The target is a transcription regulator PadR N-terminal domain-containing protein, possibly just one domain of it.

Target sequence: MISADAIRGYIDLIVLSLLKRQPSYAYDLAKTITEVSDGEYTIKQTTLYTALKRLESAGLAASYAGVSDSGKSRTYYRLTSEGTAHLAAKVSEWEDTKTLIDRFAKGAH

Starting nanobody, numbered sequentially along the chain: EVQLVESGGGLVQAGGSLRLSCAASGFTLSSYLNTWYRQAPGKEREWVAAITSRGNTVYADSVKGRFTISRDNSKNTVYLQMNSLKPEDTAVYYCNVVDIRDISNRIKYWGQGTQVTVSS

The predicted pose of the binder on its target:
């Protein structure tokens, strides 16, 4: 069970990681987040749109017009080169954070 | 005082090599994402390469396989080894630091730049 506060700081990492796999549009990203988390996390549409706009404004993602597999016009997002570097740094930060917290959490019962 | 100082630029023949350095003072480079950008005359600034606090590296497609970014934490210095240089690599090269925690103002510090000129 994952709290909303625990996941909030990692939404950008999650979205960028999925864009690294392939360009995608918001509906597909939300569906994929639910699937990859085995239903443990379903992102609100407003939260996802806010994250995509933030990432685009920062130059970490770029949008373009595309056609989905169902033939519907969609706004796609792709990872930029700066976004790739940012994602690598966020993953590194997460790994360091996990290692640090584990040092204190081990044996605390 | 916070400073980033690039050096190592110059004139080189196509196919040659240069090593750029970016020395930081007033803060610890490895606390940030360290990046190189370049800007050719009349063109927009172009991201080139980055190295994370853990040493992971990412490159623009145009330089991948030719350029290598590295960092010496004991000297608080990041490097860009540029091999197989082409005239299209001619630009002012800037190092900067990126605070990934401040997405609205990611780039904290810029160096003044070092000129690289690759003659045909």
């Amino acid at each position: 069970m994952i709290s909303a506060d625990a996941i909030r700081g990692y939404i950008d990492l999650i979205v960028l990681s999925l864009l690294k796999r392939q360009p995608s549009y918001a509906y597909d990203l939300a569906k994929t987040i639910t699937e990859v988390s085995d239903g443990e996390y379903t992102i609100k549409q407003t939260t996802l749109y806010t994250a995509l706009k933030r990432l685009e404004s920062a130059g970490l993602a770029a949008s373009y017009a595309g056609v989905s597999d169902s033939g519907k016009s969609r706004t796609y997002y792709r990872l930029t080169s700066e976004g790739t570097a940012h994602l690598a740094a966020k993953v590194s930060e997460w790994e360091d954070t996990k290692t640090l917290i584990d040092r204190f959490a081990k044996g605390a019962h | 005082e916070v400073q980033l100082v690039e050096s190592g630029g110059g004139l080189v023949q196509a196919g040659g090599s240069l090593r750029l350095s970016c020395a930081a003072s007033g803060f610890t480079l490895s606390s940030y994402l360290n990046t190189w950008y370049r800007q050719a005359p009349g063109k927009e600034r172009e991201w080139v390469a980055a190295i994370t606090s853990r040493g992971n590296t990412v490159y623009a497609d145009s330089v991948k396989g030719r350029f290598t970014i590295s960092r010496d934490n004991s000297k608080n210095t990041v490097y860009l080894q540029m091999n197989s240089l082409k005239p299209e690599d001619t630009a002012v090269y800037y190092c900067n630091v990126v605070d990934i925690r401040d997405i609205s103002n990611r780039i904290k510090y810029w160096g003044q730049g070092t000129q690289v000129t690759v003659s045909s």

All structures and outcomes here are computed predictions, and none has been tested experimentally.

## Mutant 1: S53P

Problem: The binder's Ser53, in CDR2, only grazes the target's Ser92 and Asp96. What does S53P do to the starting design, our first template?

Solution: It is predicted to be neutral, and the template stays. Proline just brushes target Ala89, so neither side chain seems to contribute much.

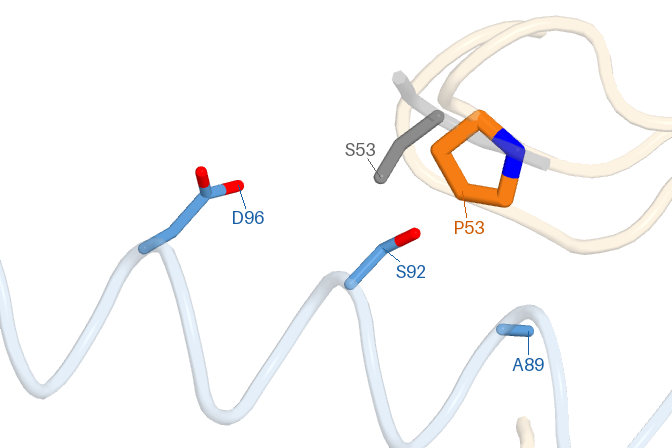
S53P near target Ala89, Ser92 and Asp96, with the old side chain gray, the new one orange and target residues blue. In every panel, a dashed line is a polar contact in that particular model; only those that persist from model to model count as bonds in the text.

## Mutant 2: I107L

Problem: Ile107 in CDR3 has no steady contact with the target. Does I107L matter?

Solution: Computed binding goes up, and this mutant becomes the template. Leucine makes no steady contact either, but the pose shifts. In the framework, Glu44 gains a salt bridge to target Arg78, while Tyr37 packing and an Arg45 backbone hydrogen bond engage target Ser81. The binder's Leu33, Tyr37 and Trp47 respectively lose packing on Ala85, a hydrogen bond to Glu82 and packing on Ser81. The benefit is probably indirect.

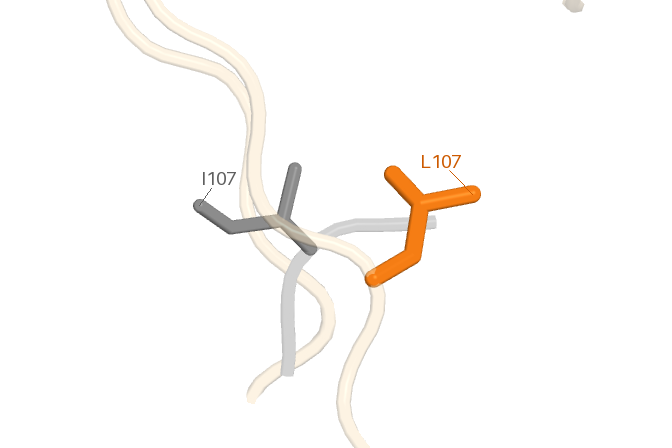
I107L, with no target residue near enough to draw.

## Mutant 3: N56S/V58D/S104A

Problem: In CDR2, Asn56 hydrogen-bonds to target Ser92 and Asp96, and Val58 rests on Ala88. Ser104 in CDR3 grazes target Arg54. How does N56S/V58D/S104A fare?

Solution: It is inferior by the score and is dropped. Ser56 and Ala104 lack steady contacts, and Asp58 lies against target Thr84 and Ala85. The pose moves, undoing the recent framework gains. Lost hydrogen bonds or a charge on a largely nonpolar patch could be responsible.

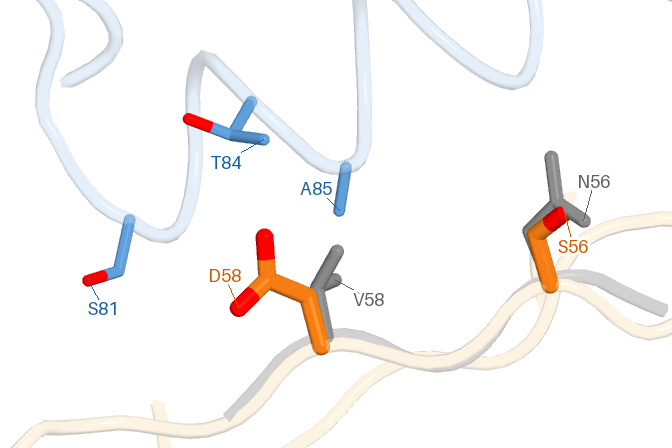
V58D and N56S with target Ser81, Thr84 and Ala85, the old binder laid onto the new pose.

## Mutant 4: N56R

Problem: Asn56 hydrogen-bonds to the target's Ser92 and Asp96. What happens with N56R alone?

Solution: The mutant is predicted to bind more tightly and is the new template. Arginine trades those bonds for packing and a salt bridge with Asp96. Its long, positive side chain likely suits this acidic spot on the helix.

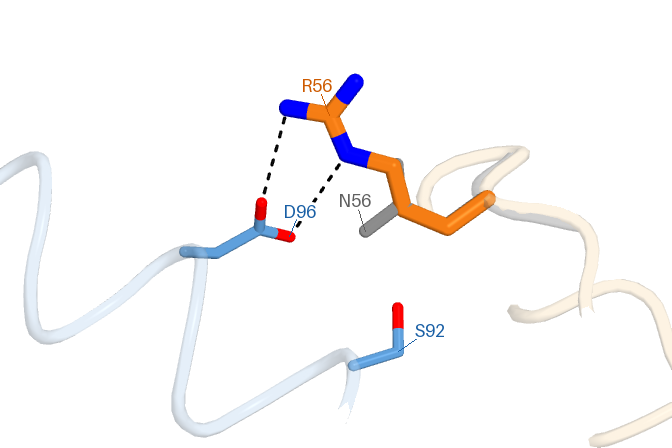
N56R beside target Ser92 and Asp96.

## Mutant 5: K108I

Problem: The binder's Lys108 forms a salt bridge with target Glu82. What is the effect of K108I?

Solution: The replacement is predicted to be tolerated, without displacing the template. Isoleucine has no steady contact, and binder Trp110 stops packing on Glu82. However, binder Arg45 takes up a salt bridge with that glutamate, which may compensate.

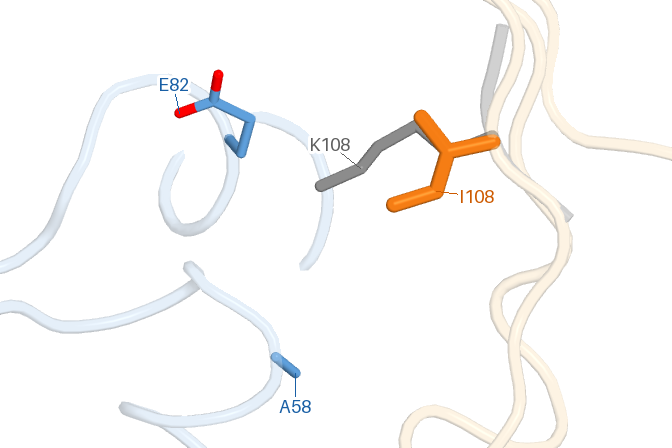
K108I with target Ala58 and Glu82.

## Mutant 6: S104T

Problem: Ser104 in CDR3 makes only glancing contact with target Arg54. Does S104T change anything?

Solution: Computed binding holds about level, so Ser104 stays. Threonine touches Arg54 just as lightly, and its extra methyl group apparently adds little.

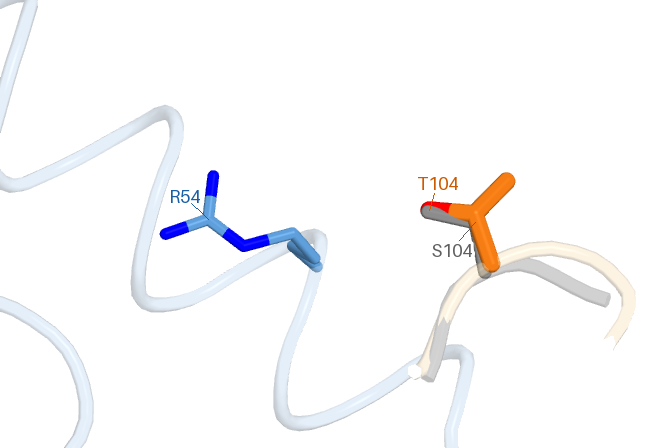
S104T next to target Arg54.

## Mutant 7: T52V/I100V/R106N

Problem: Thr52 in CDR2 grazes target Ala89. In CDR3, Ile100 packs on His86 and Lys90, with a backbone hydrogen bond to the latter, and Arg106 hydrogen-bonds to the Ala58 backbone. What follows from T52V/I100V/R106N?

Solution: The combination is predicted to be highly damaging and is discarded. Both valines pack on Ala89, and Val100 keeps the His86 and Lys90 packing. Yet both hydrogen bonds disappear, and binder Arg56 lets go of Asp96. These polar losses may outweigh the added packing, though no replacement can be singled out.

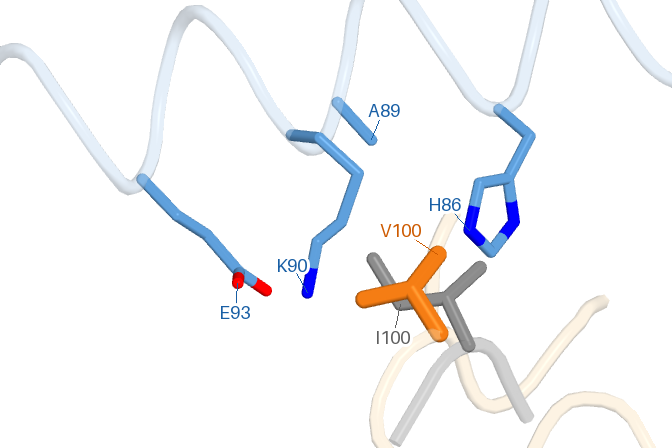
I100V among target His86, Ala89, Lys90 and Glu93.

## Mutant 8: R54K/R56Y/R106K

Problem: The binder's Arg54 and Arg56 both form salt bridges with target Asp96, while Arg106 bonds to the Ala58 backbone. How does R54K/R56Y/R106K compare?

Solution: Computed binding goes down sharply, and the template stands. The lysines preserve their predecessors' bonds, with Lys106 also pairing with target Glu82. Tyr56 packs on Ser92 instead of Asp96, and binder Tyr37 and Arg45 release Ser81. Losing the charge at 56 is a plausible but unisolated cause.

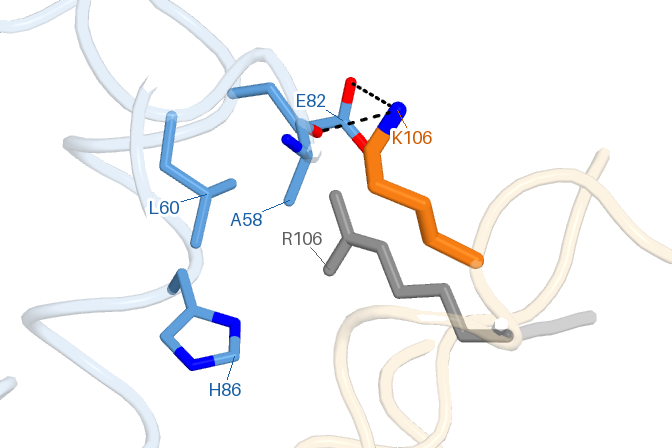
R106K with target Ala58, Leu60, Glu82 and His86.

## Mutant 9: T35I

Problem: The binder's Thr35 lightly touches target Ala85. What does T35I bring?

Solution: It is predicted to be strongly deleterious, so threonine remains. Isoleucine still only skims Ala85. Binder Ile100 gains packing on Ala89, but Tyr37 and Arg45 lose Ser81, and Trp110 loses Glu82. The bulkier residue may disturb how the framework sits on the helix.

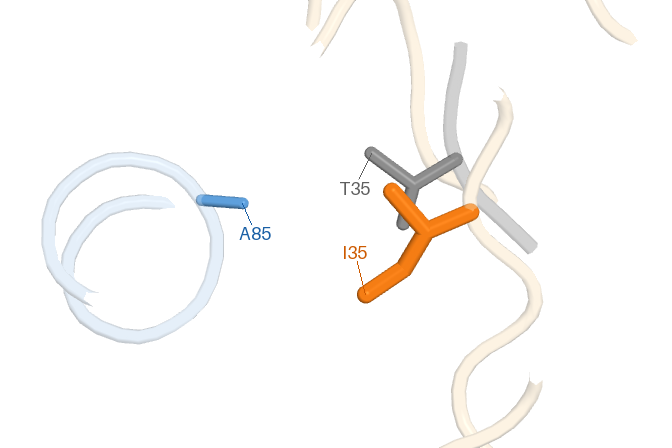
T35I near target Ala85.

## Mutant 10: I103L

Problem: Ile103 in CDR3 lies against the target's Arg54, Ala58 and Leu60. What about I103L?

Solution: The two are about equal by the score, and Ile103 is retained. Leucine packs on the same residues, suggesting that this patch accepts either shape of hydrophobic side chain.

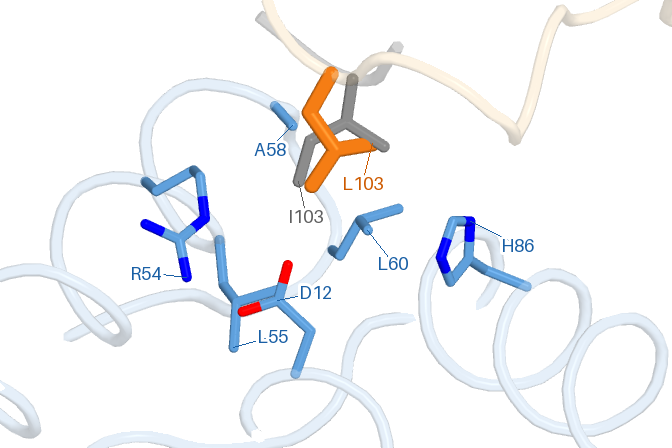
I103L with target Asp12, Arg54, Leu55, Ala58, Leu60 and His86.

## Mutant 11: L29I/R54V/D102N

Problem: Leu29 in CDR1 and Asp102 in CDR3 have no steady target contacts, whereas binder Arg54 forms a salt bridge with Asp96. What does L29I/R54V/D102N do?

Solution: This set is predicted to be advantageous, and all three replacements enter the template. Ile29 and Asn102 still make no steady contact, and Val54 merely brushes Asp96. Arg56 keeps its own salt bridge there, so a second may be unnecessary. The contacts do not explain the gain.

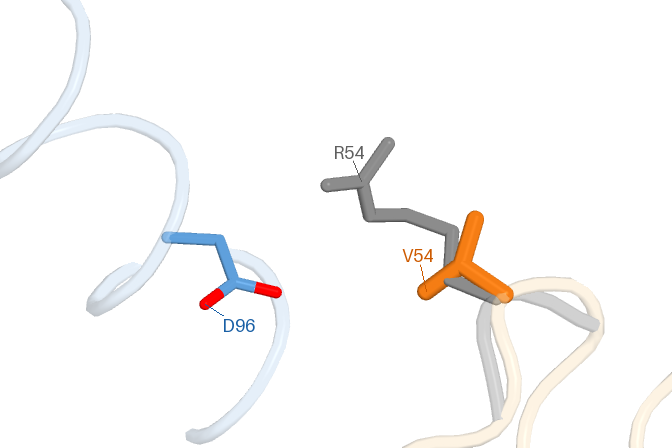
R54V beside target Asp96.

## Mutant 12: R101P

Problem: Arg101 in CDR3 only skims target Lys90. How does R101P turn out?

Solution: The mutant is predicted to bind far more weakly and is set aside. Proline has no steady contact, and neighbouring Ile100 loses both its packing and its backbone hydrogen bond with Lys90. Proline's ring restricts the backbone and may distort the loop.

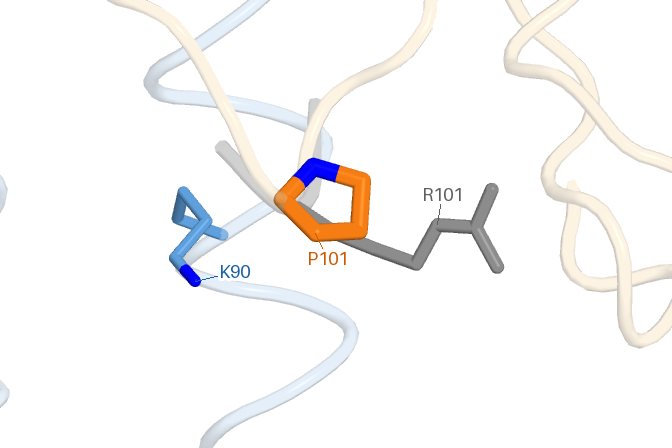
R101P near target Lys90.

## Mutant 13: L33F

Problem: Leu33 in CDR1 packs on target Ala89. What results from L33F?

Solution: Predicted binding falls steeply, and leucine is kept. Phenylalanine covers Ala85 as well as Ala89, but binder Ile100 loses its packing and hydrogen bond with Lys90. The ring probably crowds CDR3 away from that residue.

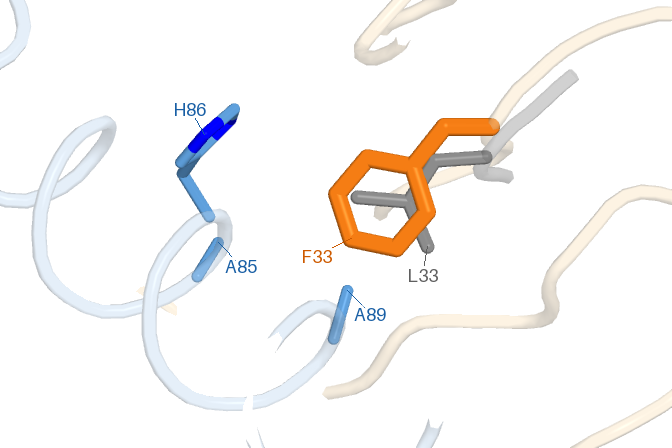
L33F with target Ala85, His86 and Ala89.

## Mutant 14: L33F/R56Y/I100L

Problem: Leu33 rests on target Ala89, Arg56 pairs with Asp96, and Ile100 holds His86 and Lys90. How does L33F/R56Y/I100L perform?

Solution: It is greatly inferior by the score, leaving the template unchanged. The binder cannot be placed reliably, so its contacts are unknown. L33F alone is already predicted to be damaging, and the roles of the other two cannot be separated.

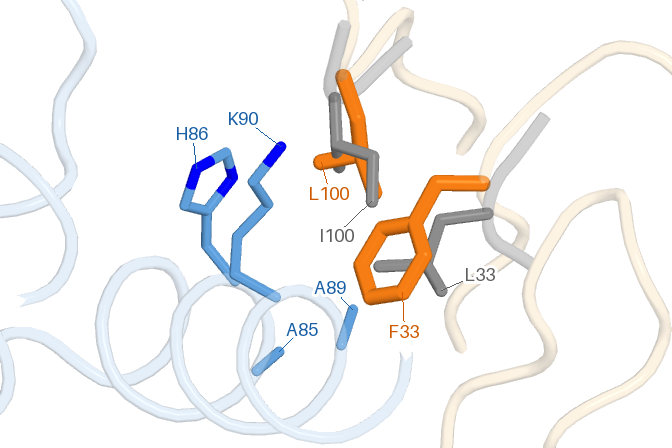
I100L and L33F with target Ala85, His86, Ala89 and Lys90.

## Mutant 15: L33Y/T52F/R56K

Problem: Leu33 packs on target Ala89, Thr52 grazes it, and Arg56 has its salt bridge to Asp96. What is the outcome of L33Y/T52F/R56K?

Solution: Computed binding drops a long way, and nothing is carried forward. Both rings pack on Ala89; Tyr33 also hydrogen-bonds to the Ala85 backbone, and Phe52 reaches Ser92. Lys56 keeps the salt bridge and bonds to Ser92. Despite these contacts, Ile100 loses its hydrogen bond to Lys90, as with L33F, which hints again at crowding.

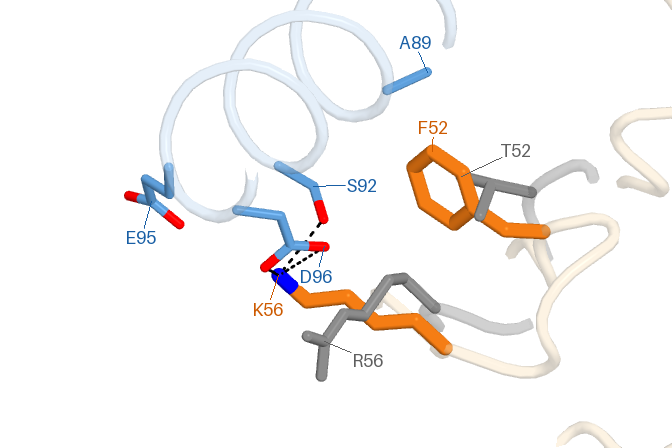
R56K and T52F with target Ala89, Ser92, Glu95 and Asp96.

## Mutant 16: R56Y/I100V/R101L

Problem: Arg56 pairs with target Asp96, Ile100 engages His86 and Lys90, and Arg101 brushes Lys90. Where does R56Y/I100V/R101L lead?

Solution: It is predicted to be severely deleterious and is not adopted. The modelled pose is too uncertain to assign contacts. Altering the Asp96 and Lys90 sites together may be too much, but individual effects are unresolved.

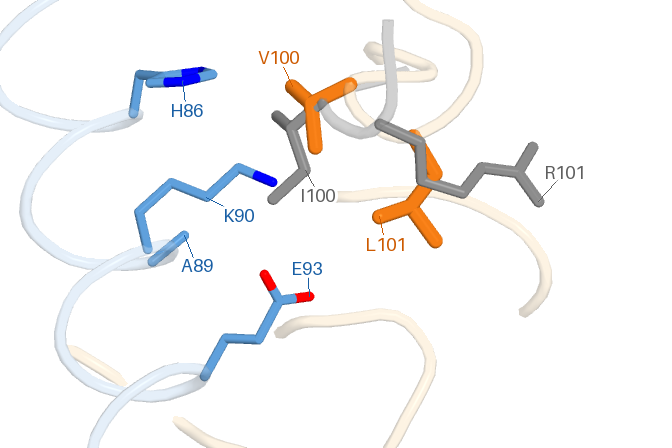
I100V and R101L with target His86, Ala89, Lys90 and Glu93, the mutant laid onto the template's pose.

## What the target wants

The best design is mutant 11, which carries L29I/R54V/N56R/D102N/I107L. It has a confidently modelled interface and is predicted to bind far more tightly than the starting nanobody.

Final sequence: EVQLVESGGGLVQAGGSLRLSCAASGFTISSYLNTWYRQAPGKEREWVAAITSVGRTVYADSVKGRFTISRDNSKNTVYLQMNSLKPEDTAVYYCNVVDIRNISNRLKYWGQGTQVTVSS

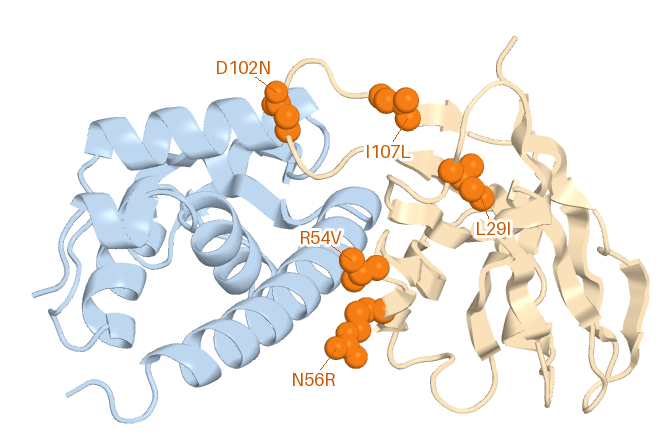
The final complex, with the target pale blue, the binder pale orange and side chains that differ from the start as orange spheres.

The predictions favor nonpolar packing along the target helix that holds Ala85, Ala88 and Ala89, supplied by the binder's Leu33, Tyr37, Trp47 and Val58. Ile100 should keep its packing on His86 and Lys90 and its backbone hydrogen bond to Lys90. Position 103 takes isoleucine or leucine against target Ala58 and Leu60, while Arg106 bonds to the Ala58 backbone.

Among polar contacts, they favor arginine at 56 facing Asp96, and a framework placed so that Glu44 meets Arg78 and Arg45 bonds to Ser81. Target Glu82 can pair with either Lys108 or Arg45. Leucine at 107 is preferred despite making no steady contact.

The predictions argue against an aromatic ring at 33, isoleucine at 35 and proline at 101. Tyrosine at 56 and replacements at 100 are also suspect, though they appear only in combinations. Extra contacts are not expected to help when they cost the hold on Lys90 or Ser81.